Minibinder mutations against a bacterial nucleotidyltransferase domain-containing protein

The binder covered a largely helical surface of a bacterial nucleotidyltransferase domain-containing protein, where exposed hydrophobic side chains lay beside acidic residues on nearby strands and loops.

Target sequence: MARKTVLKYSNDPLVRKFREVYLPRIVAAFDPEEVWLFGSRVRGDAMVESDLDAIVVSEAFAGVAWPERMVCVARAADLKNAIEILCYTPEEFRGKREELGIVQAAVEEGRRVHSKRRKNT

Starting minibinder, 89 residues: MRDYSPLIETFSDPDGRIILFQLFKNFLRLLNIDGSKSRRSFKDILSDPSARREMEELLKEMEQSPLEEDERQMVEFMLQVLRAFRRRQ

Folding the sequences together gives this model.
């Protein structure tokens, strides 16, 4: 019996649900500069039970304590799935990209699924 | 020091508990703690006085370390969660 535990990003139902259901709610609530997906579900080595990993970058988090940010996002999006969300202001995100750590890794291997400043003119 | 009691009170129902457990996973990830070696869920930690003491001691040691602001806030938050759970006893 082969346990199929690896999901491709393009066919991952949790990724699809995030892009179609949760992301629009997050955009409406926080007007983020950027949203990224990363981790095993983006790399293509996820198990069915793996969390989805996301970064939300928004000025709306300014002055909001770190633990409160995730709560606010989870409530605004009405999250029903295991999604680990890291919430940064644009200034914090810019700094974290320059340091070894989870943000730098996420930018290197992740996918940006939303950008407010990206213009296709 | 920020008082997280109002936020912690929002976790009293089952849906709030799910969010709290996701915050714990976020905490482990943020502090680069290998959760795959610790198979104890946060629910299991809260249920075991010995595990609670160990976690509190770890968090106190982390408070003495150089921490980024997000890390410091999560450590402070987790300490307050553990203390709030003890008070409910």
């Amino acid at each position: 019996m082969a346990r199929k535990t690896v999901l491709k990003y393009s066919n991952d139902p949790l990724v699809r649900k995030f892009r179609e259901v949760y992301l629009p709610r997050i955009v409406a609530a926080f007007d983020p500069e950027e949203v990224w997906l990363f981790g095993s579900r983006v790399r293509g080595d996820a198990m069915v039970e793996s969390d989805l990993d996301a970064i939300v970058v928004s000025e709306a988090f300014a002055g909001v304590a770190w633990p409160e940010r995730m709560v606010c996002v989870a409530r605004a999006a009405d999250l029903k799935n295991a999604i680990e969300i890291l919430c940064y202001t644009p200034e914090e995100f810019r700094g974290k990209r320059e340091e070894l750590g989870i943000v730098q890794a996420a930018v290197e291997e992740g996918r940006r699924v939303h950008s407010k400043r990206r213009k296709n003119t | 020091m920020r008082d997280y009691s109002p936020l912690i009170e929002t976790f009293s129902d089952p849906d709030g508990r799910i969010i709290l457990f996701q915050l714990f996973k976020n905490f482990l990830r943020l502090l680069n703690i290998d959760g795959s070696k610790s198979r104890r869920s946060f629910k299991d930690i809260l249920s075991d006085p010995s595990a609670r003491r160990e976690m509190e001691e770890l968090l106190k040691e982390m408070e003495q370390s150089p921490l980024e602001e997000d890390e410091r806030q999560m450590v402070e938050f987790m300490l307050q969660v553990l203390r709030a759970f003890r008070r409910r006893q």

At the start, binder helices 1, 2 and 5 gathered around target Trp66, Pro67, Met70 and Val71, and helix 2 also reached target Asp51, Asp53 and Glu84. All structures and binding effects described here were predicted, not measured.

Trial 1. Tryptophan in place of binder Thr10 left predicted binding about the same and was not kept. Threonine, on helix 1, had only grazed target Arg75, whereas the large indole rested against target Val71 and Arg75. Binder Leu7 and Gln73 lost packing on target Pro67 and Trp66, respectively, perhaps offsetting the gain.

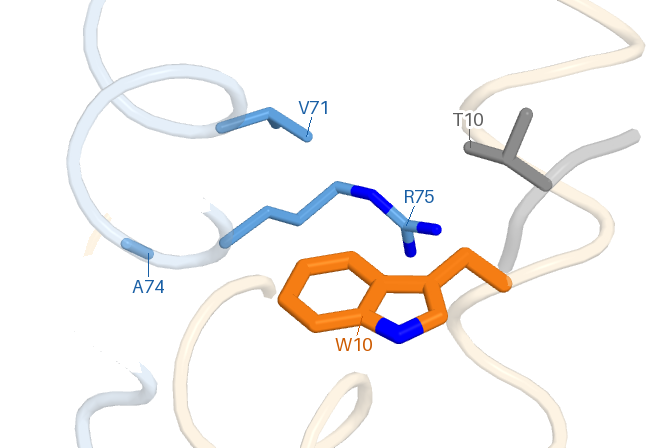
Tryptophan (orange) in place of binder Thr10 (gray), with target Val71, Ala74 and Arg75 (blue). Here and below, any dashes link polar atoms that lie close in one sampled model; the description keeps to bonds found in a majority of the models.

Trial 2. Arginine in place of binder Glu69 was predicted to improve binding, and this variant became the working design. Neither residue, on helix 5, touched the target consistently. Elsewhere, binder Gln22 gained a hydrogen bond to the target Ile83 backbone and binder Asn26 met target Met70, while some packing on target Trp66 and Pro67 lapsed. The charge reversal may have suited nearby target acids, but no direct contact explained the result.

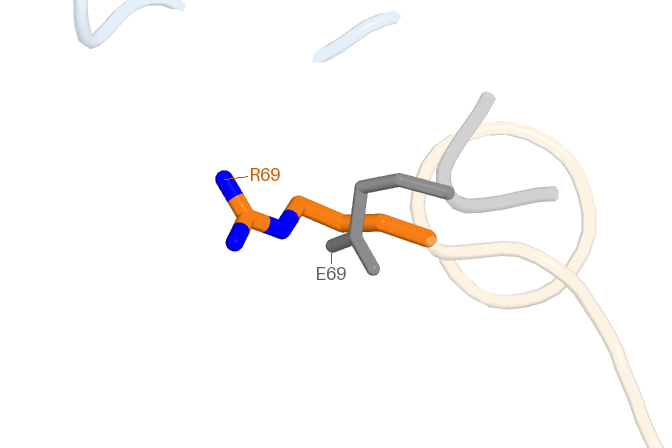
Arginine in place of binder Glu69, with no target residue near enough to draw.

Trial 3. With leucine in place of binder Met74, the design was far less likely to bind, by the model, so methionine stayed. Both residues lay against target Trp66 and Pro67, but binder Tyr4 lost its hold on target Ala65 and Pro67. Branched leucine may have fitted less easily than flexible methionine, disturbing its neighbors.

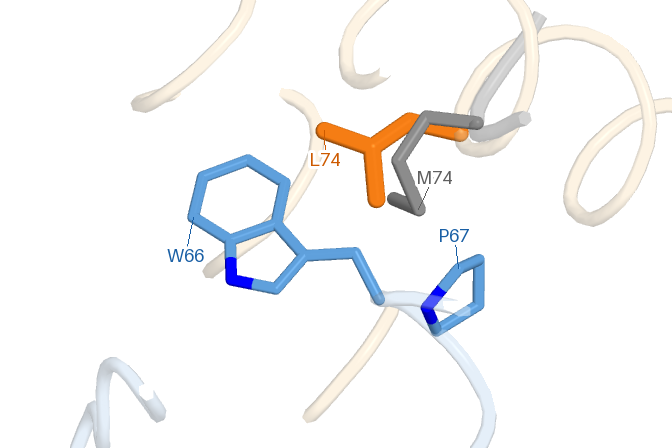
Leucine in place of binder Met74, beside target Trp66 and Pro67.

Trial 4. Phenylalanine in place of binder Leu7 underperformed the working design in silico and was dropped. The ring kept leucine's contacts with target Glu68 and Val71, but binder Gln22 lost its bond to the target backbone and binder Met74 left target Trp66. Extra bulk on helix 1 possibly shifted the other helices.

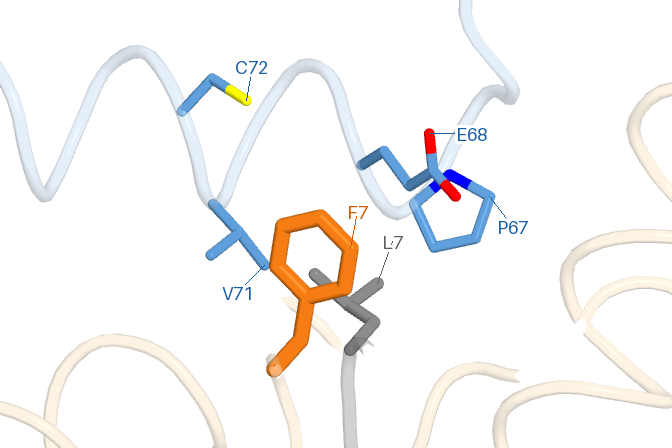
Phenylalanine in place of binder Leu7, with target Pro67, Glu68, Val71 and Cys72.

Trial 5. Glutamine in place of binder Leu7 was predicted to impair binding severely, and leucine remained. The variant could not be placed reliably on the target, so its contacts were unknown. Together with the phenylalanine result, this suggested that the spot beside target Val71 favored a nonpolar side chain of moderate size.

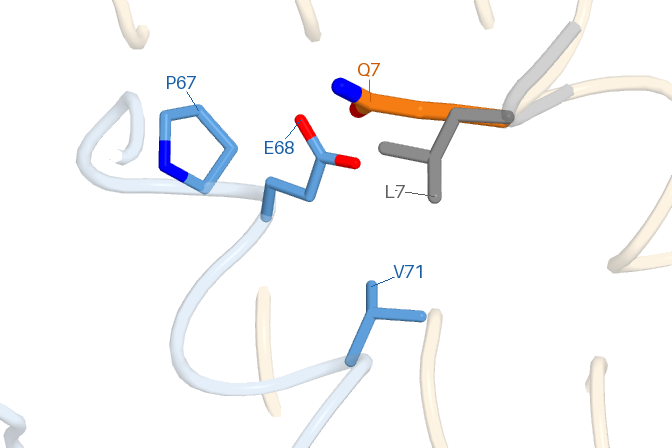
Glutamine in place of binder Leu7, near target Pro67, Glu68 and Val71.

Trial 6. Proline in place of binder Asp13 underperformed by a wide margin in silico and was discarded. The loop aspartate had formed a salt bridge with target Arg75, while proline found no lasting partner. Both the missing charge and proline's restricted backbone could have contributed.

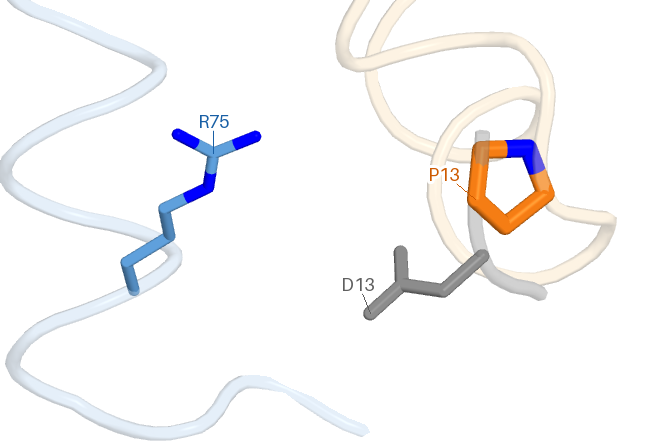
Proline in place of binder Asp13, with target Arg75.

Trial 7. Glutamate in place of binder Asp70 made no clear difference in silico, and the working design stood. Either side chain leaned on target Trp66. The longer one approached the like charge of target Glu92, and binder Leu30 lost target Trp66, but a new contact between binder Asp15 and target Lys80 may have compensated.

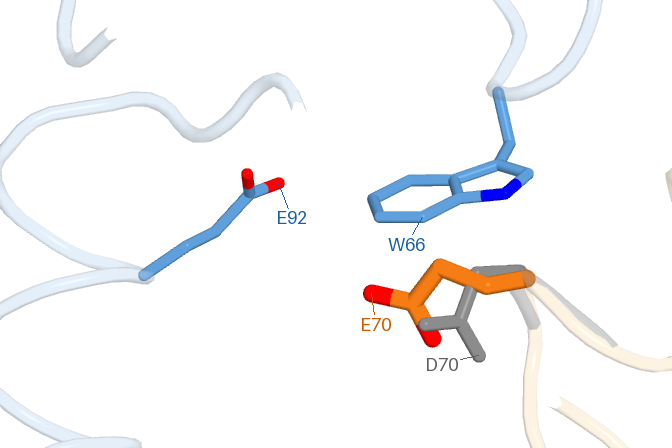
Glutamate in place of binder Asp70, with target Trp66 and Glu92.

Trial 8. Glutamate in place of binder Leu23 made the design less likely to bind, by the model, and was not adopted. It still touched target Pro67 and Met70, but binder Asn26 lost its hydrogen bond to target Trp66 and its packing on target Met70. Drawing a carboxylate out of water onto this nonpolar patch was probably costly.

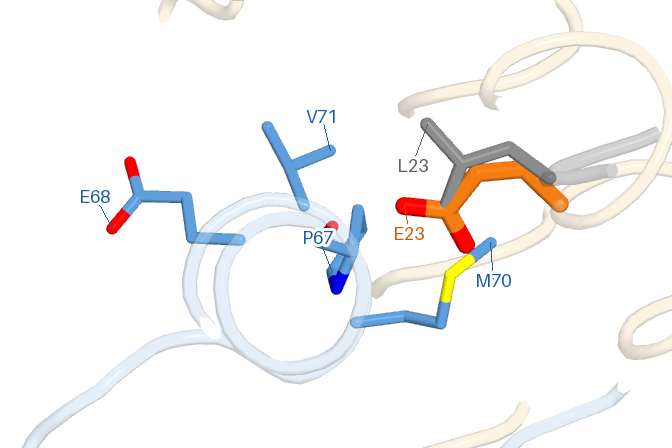
Glutamate in place of binder Leu23, among target Pro67, Glu68, Met70 and Val71.

Trial 9. Histidine in place of binder Tyr4 greatly underperformed in silico, so tyrosine was retained. Tyrosine had covered target Ala65 and Pro67, and with histidine no dependable binding arrangement emerged. Aromatic rings often stack well on proline, and the smaller, more polar imidazole may have been a poor substitute.

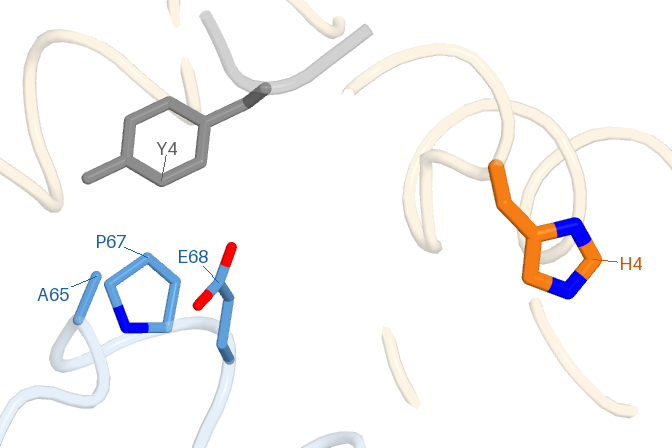
Histidine in place of binder Tyr4, laid onto the earlier design's pose beside target Ala65, Pro67 and Glu68.

Trial 10. Glutamate in place of binder Tyr4, together with tyrosine in place of binder Phe77, was predicted to impair binding sharply. Neither mutation was kept. Both original rings had rested on target Pro67, and the variant's position on the target was uncertain. Added polarity around that proline was a plausible cause, though the two effects could not be separated.

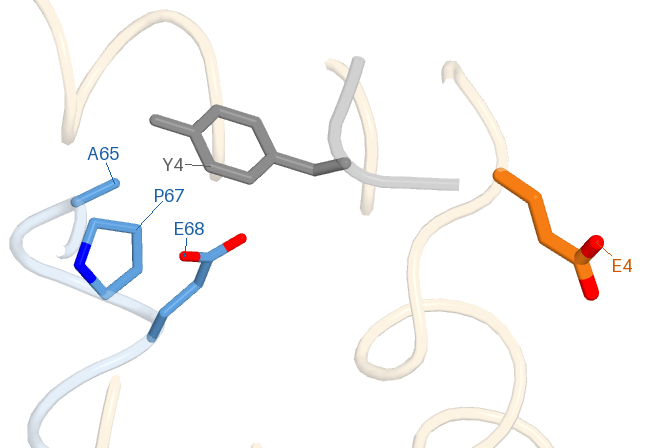
Glutamate in place of binder Tyr4, overlaid on the earlier design's pose with target Ala65, Pro67 and Glu68.

Trial 11. With alanine in place of binder Arg29, the design was less likely to bind, by the model, and was set aside. Arginine had formed salt bridges with target Asp53 and Glu84 and lain against target Ile102. Alanine, short and uncharged, kept none of these contacts, which probably accounted for the decline.

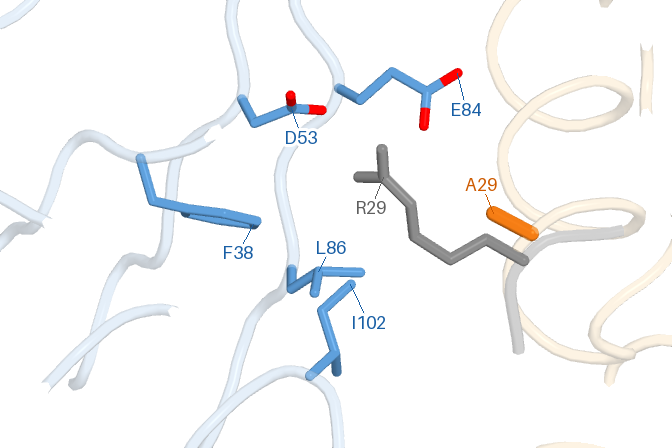
Alanine in place of binder Arg29, facing target Phe38, Asp53, Glu84, Leu86 and Ile102.

Trial 12. Methionine in place of binder Gln22 outperformed the working design in silico and was carried forward. Glutamine had touched target Met70 and hydrogen-bonded to the target Ile83 backbone. Methionine instead nestled against target Leu79, Ala82 and Ile83, while binder Asp15 and Ile18 gained contact with target Lys80. A flexible, nonpolar chain in this hydrophobic spot apparently outweighed the lost hydrogen bond.

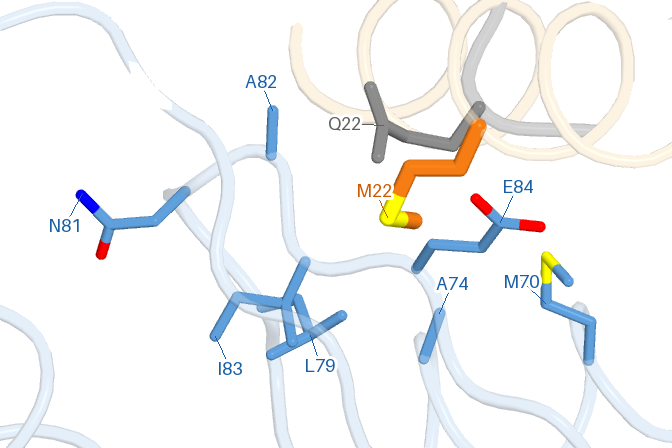
Methionine in place of binder Gln22, with target residues including Met70, Leu79, Ala82 and Ile83.

Trial 13. Valine in place of binder Arg2 left predicted binding essentially level and was not taken up. Arginine had touched target Ala65 and paired with target Glu68, whereas valine made no stable contact. This salt bridge, near the binder's terminus, seemed to contribute little.

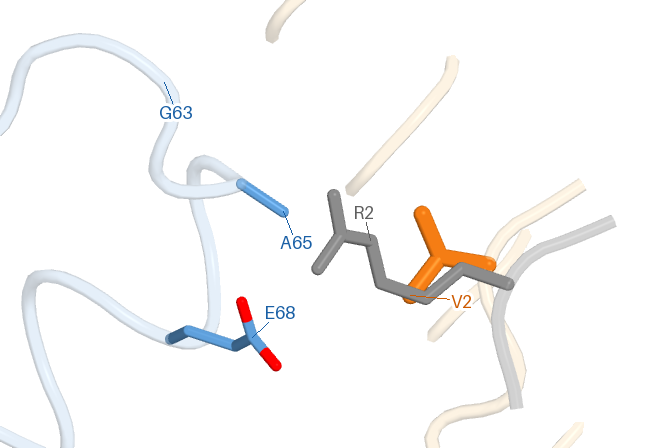
Valine in place of binder Arg2, near target Gly63, Ala65 and Glu68.

Trial 14. Glutamate in place of binder Ile18 was predicted to impair binding, and isoleucine stayed. Isoleucine had lain along target Lys80, but glutamate only brushed target Asn81, and binder Asp15 lost its salt bridge to that lysine. Packing on the lysine's hydrocarbon stem appeared more useful here than offering it another acid.

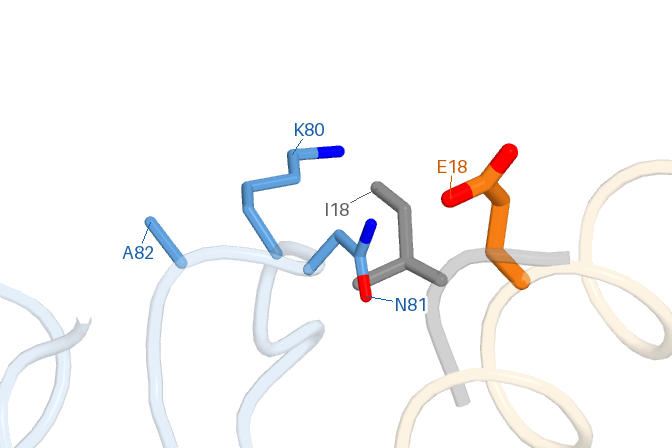
Glutamate in place of binder Ile18, beside target Lys80, Asn81 and Ala82.

Trial 15. Aspartate in place of binder Lys25 made the design much less likely to bind, by the model, and was rejected. Lysine had packed against target Asp51 and formed a salt bridge with it, and aspartate did neither. Facing an acidic patch with a negative charge probably turned attraction into repulsion.

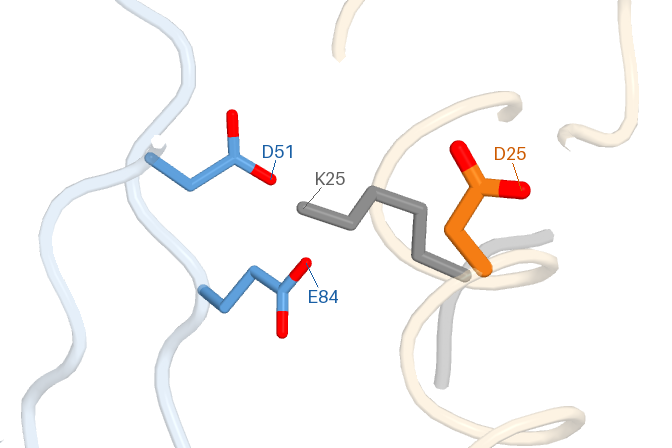
Aspartate in place of binder Lys25, with target Asp51 and Glu84.

Trial 16. Glutamate in place of binder Asp70, now in the design carrying Met22, performed about the same in silico and was not retained. As before, it preserved the contact with target Trp66 and came near the negative charge of target Glu92. Other contacts were unchanged.

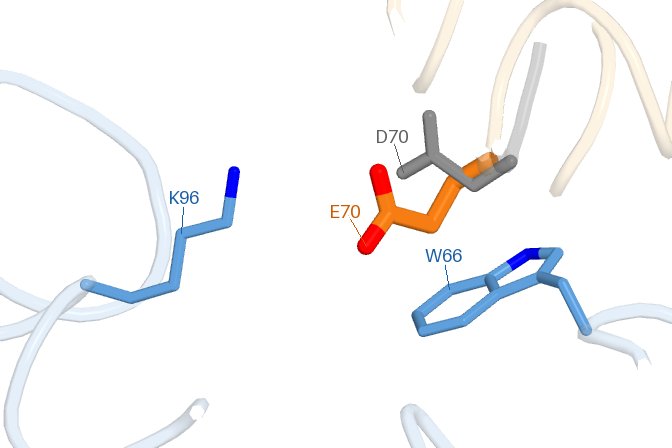
Glutamate in place of binder Asp70, with target Trp66 and Lys96.

Trial 17. Lysine in place of binder Arg39 had little effect on predicted binding, so arginine remained. The salt bridge from helix 3 to target Asp51 gave way to a glancing contact with target Glu49. The loss may have been tolerated because binder Lys25 still paired with target Asp51.

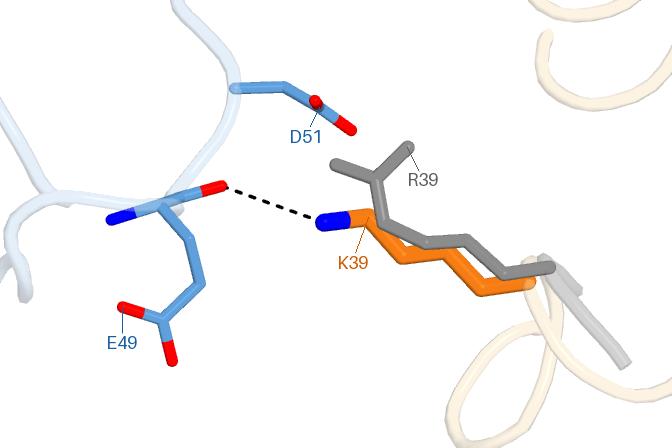
Lysine in place of binder Arg39, near target Glu49 and Asp51.

Trial 18. Leucine in place of binder Phe11, together with glutamate in place of binder Asp70, outperformed the working design in silico, and both were kept. Like their predecessors, leucine contacted target Val71 and glutamate target Trp66. Binder Arg69 gained a salt bridge with target Glu92, although it also neared the target's own Arg69. The glutamate alone had been neutral, hinting at a role for leucine, but leucine was never tried alone and the gain could have required both.

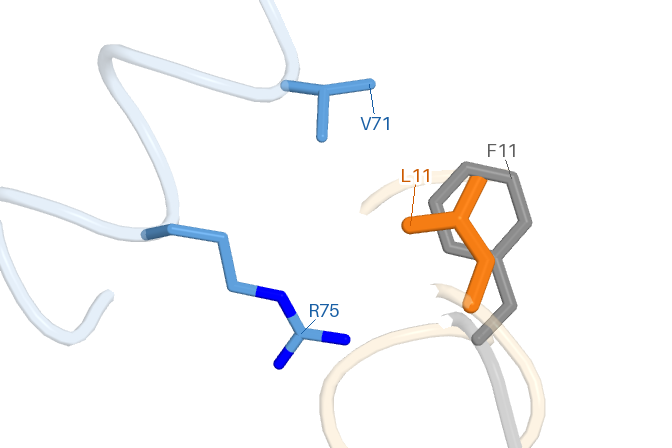
Leucine in place of binder Phe11, beside target Val71 and Arg75.

The design from trial 18 was the best overall, carrying the new binder residues Leu11, Met22, Arg69 and Glu70. By the model, it was far more likely to bind than the starting design, and its interface was predicted with confidence.

Final sequence: MRDYSPLIETLSDPDGRIILFMLFKNFLRLLNIDGSKSRRSFKDILSDPSARREMEELLKEMEQSPLEREERQMVEFMLQVLRAFRRRQ

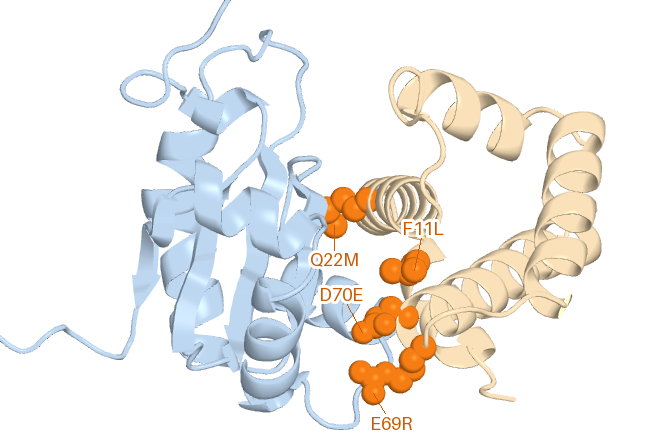
The final complex, with the target pale blue, the binder pale orange and side chains that differ from the start as orange spheres.

Against this target, the predictions favored closely fitted nonpolar cover over target Trp66, Pro67, Met70 and Val71. On the binder, that meant aromatic Tyr4, medium-sized Leu7 and Leu23, and flexible Met74. They also favored hydrophobic side chains at binder positions 18 and 22, against the target stretch from Leu79 to Ile83. Around this core they preferred complementary charges: binder Lys25 and Arg29 facing target Asp51, Asp53 and Glu84, and binder Asp13 facing target Arg75. Binder Arg69 was favored over glutamate, and binder Leu11 and Glu70 were favored as a pair, while positions 2, 10 and 39 tolerated the mutations tried. The predictions argued against adding polarity to the hydrophobic contacts, adding bulk at binder position 7 or branching at 74, and removing or reversing the charges at 13, 25 and 29.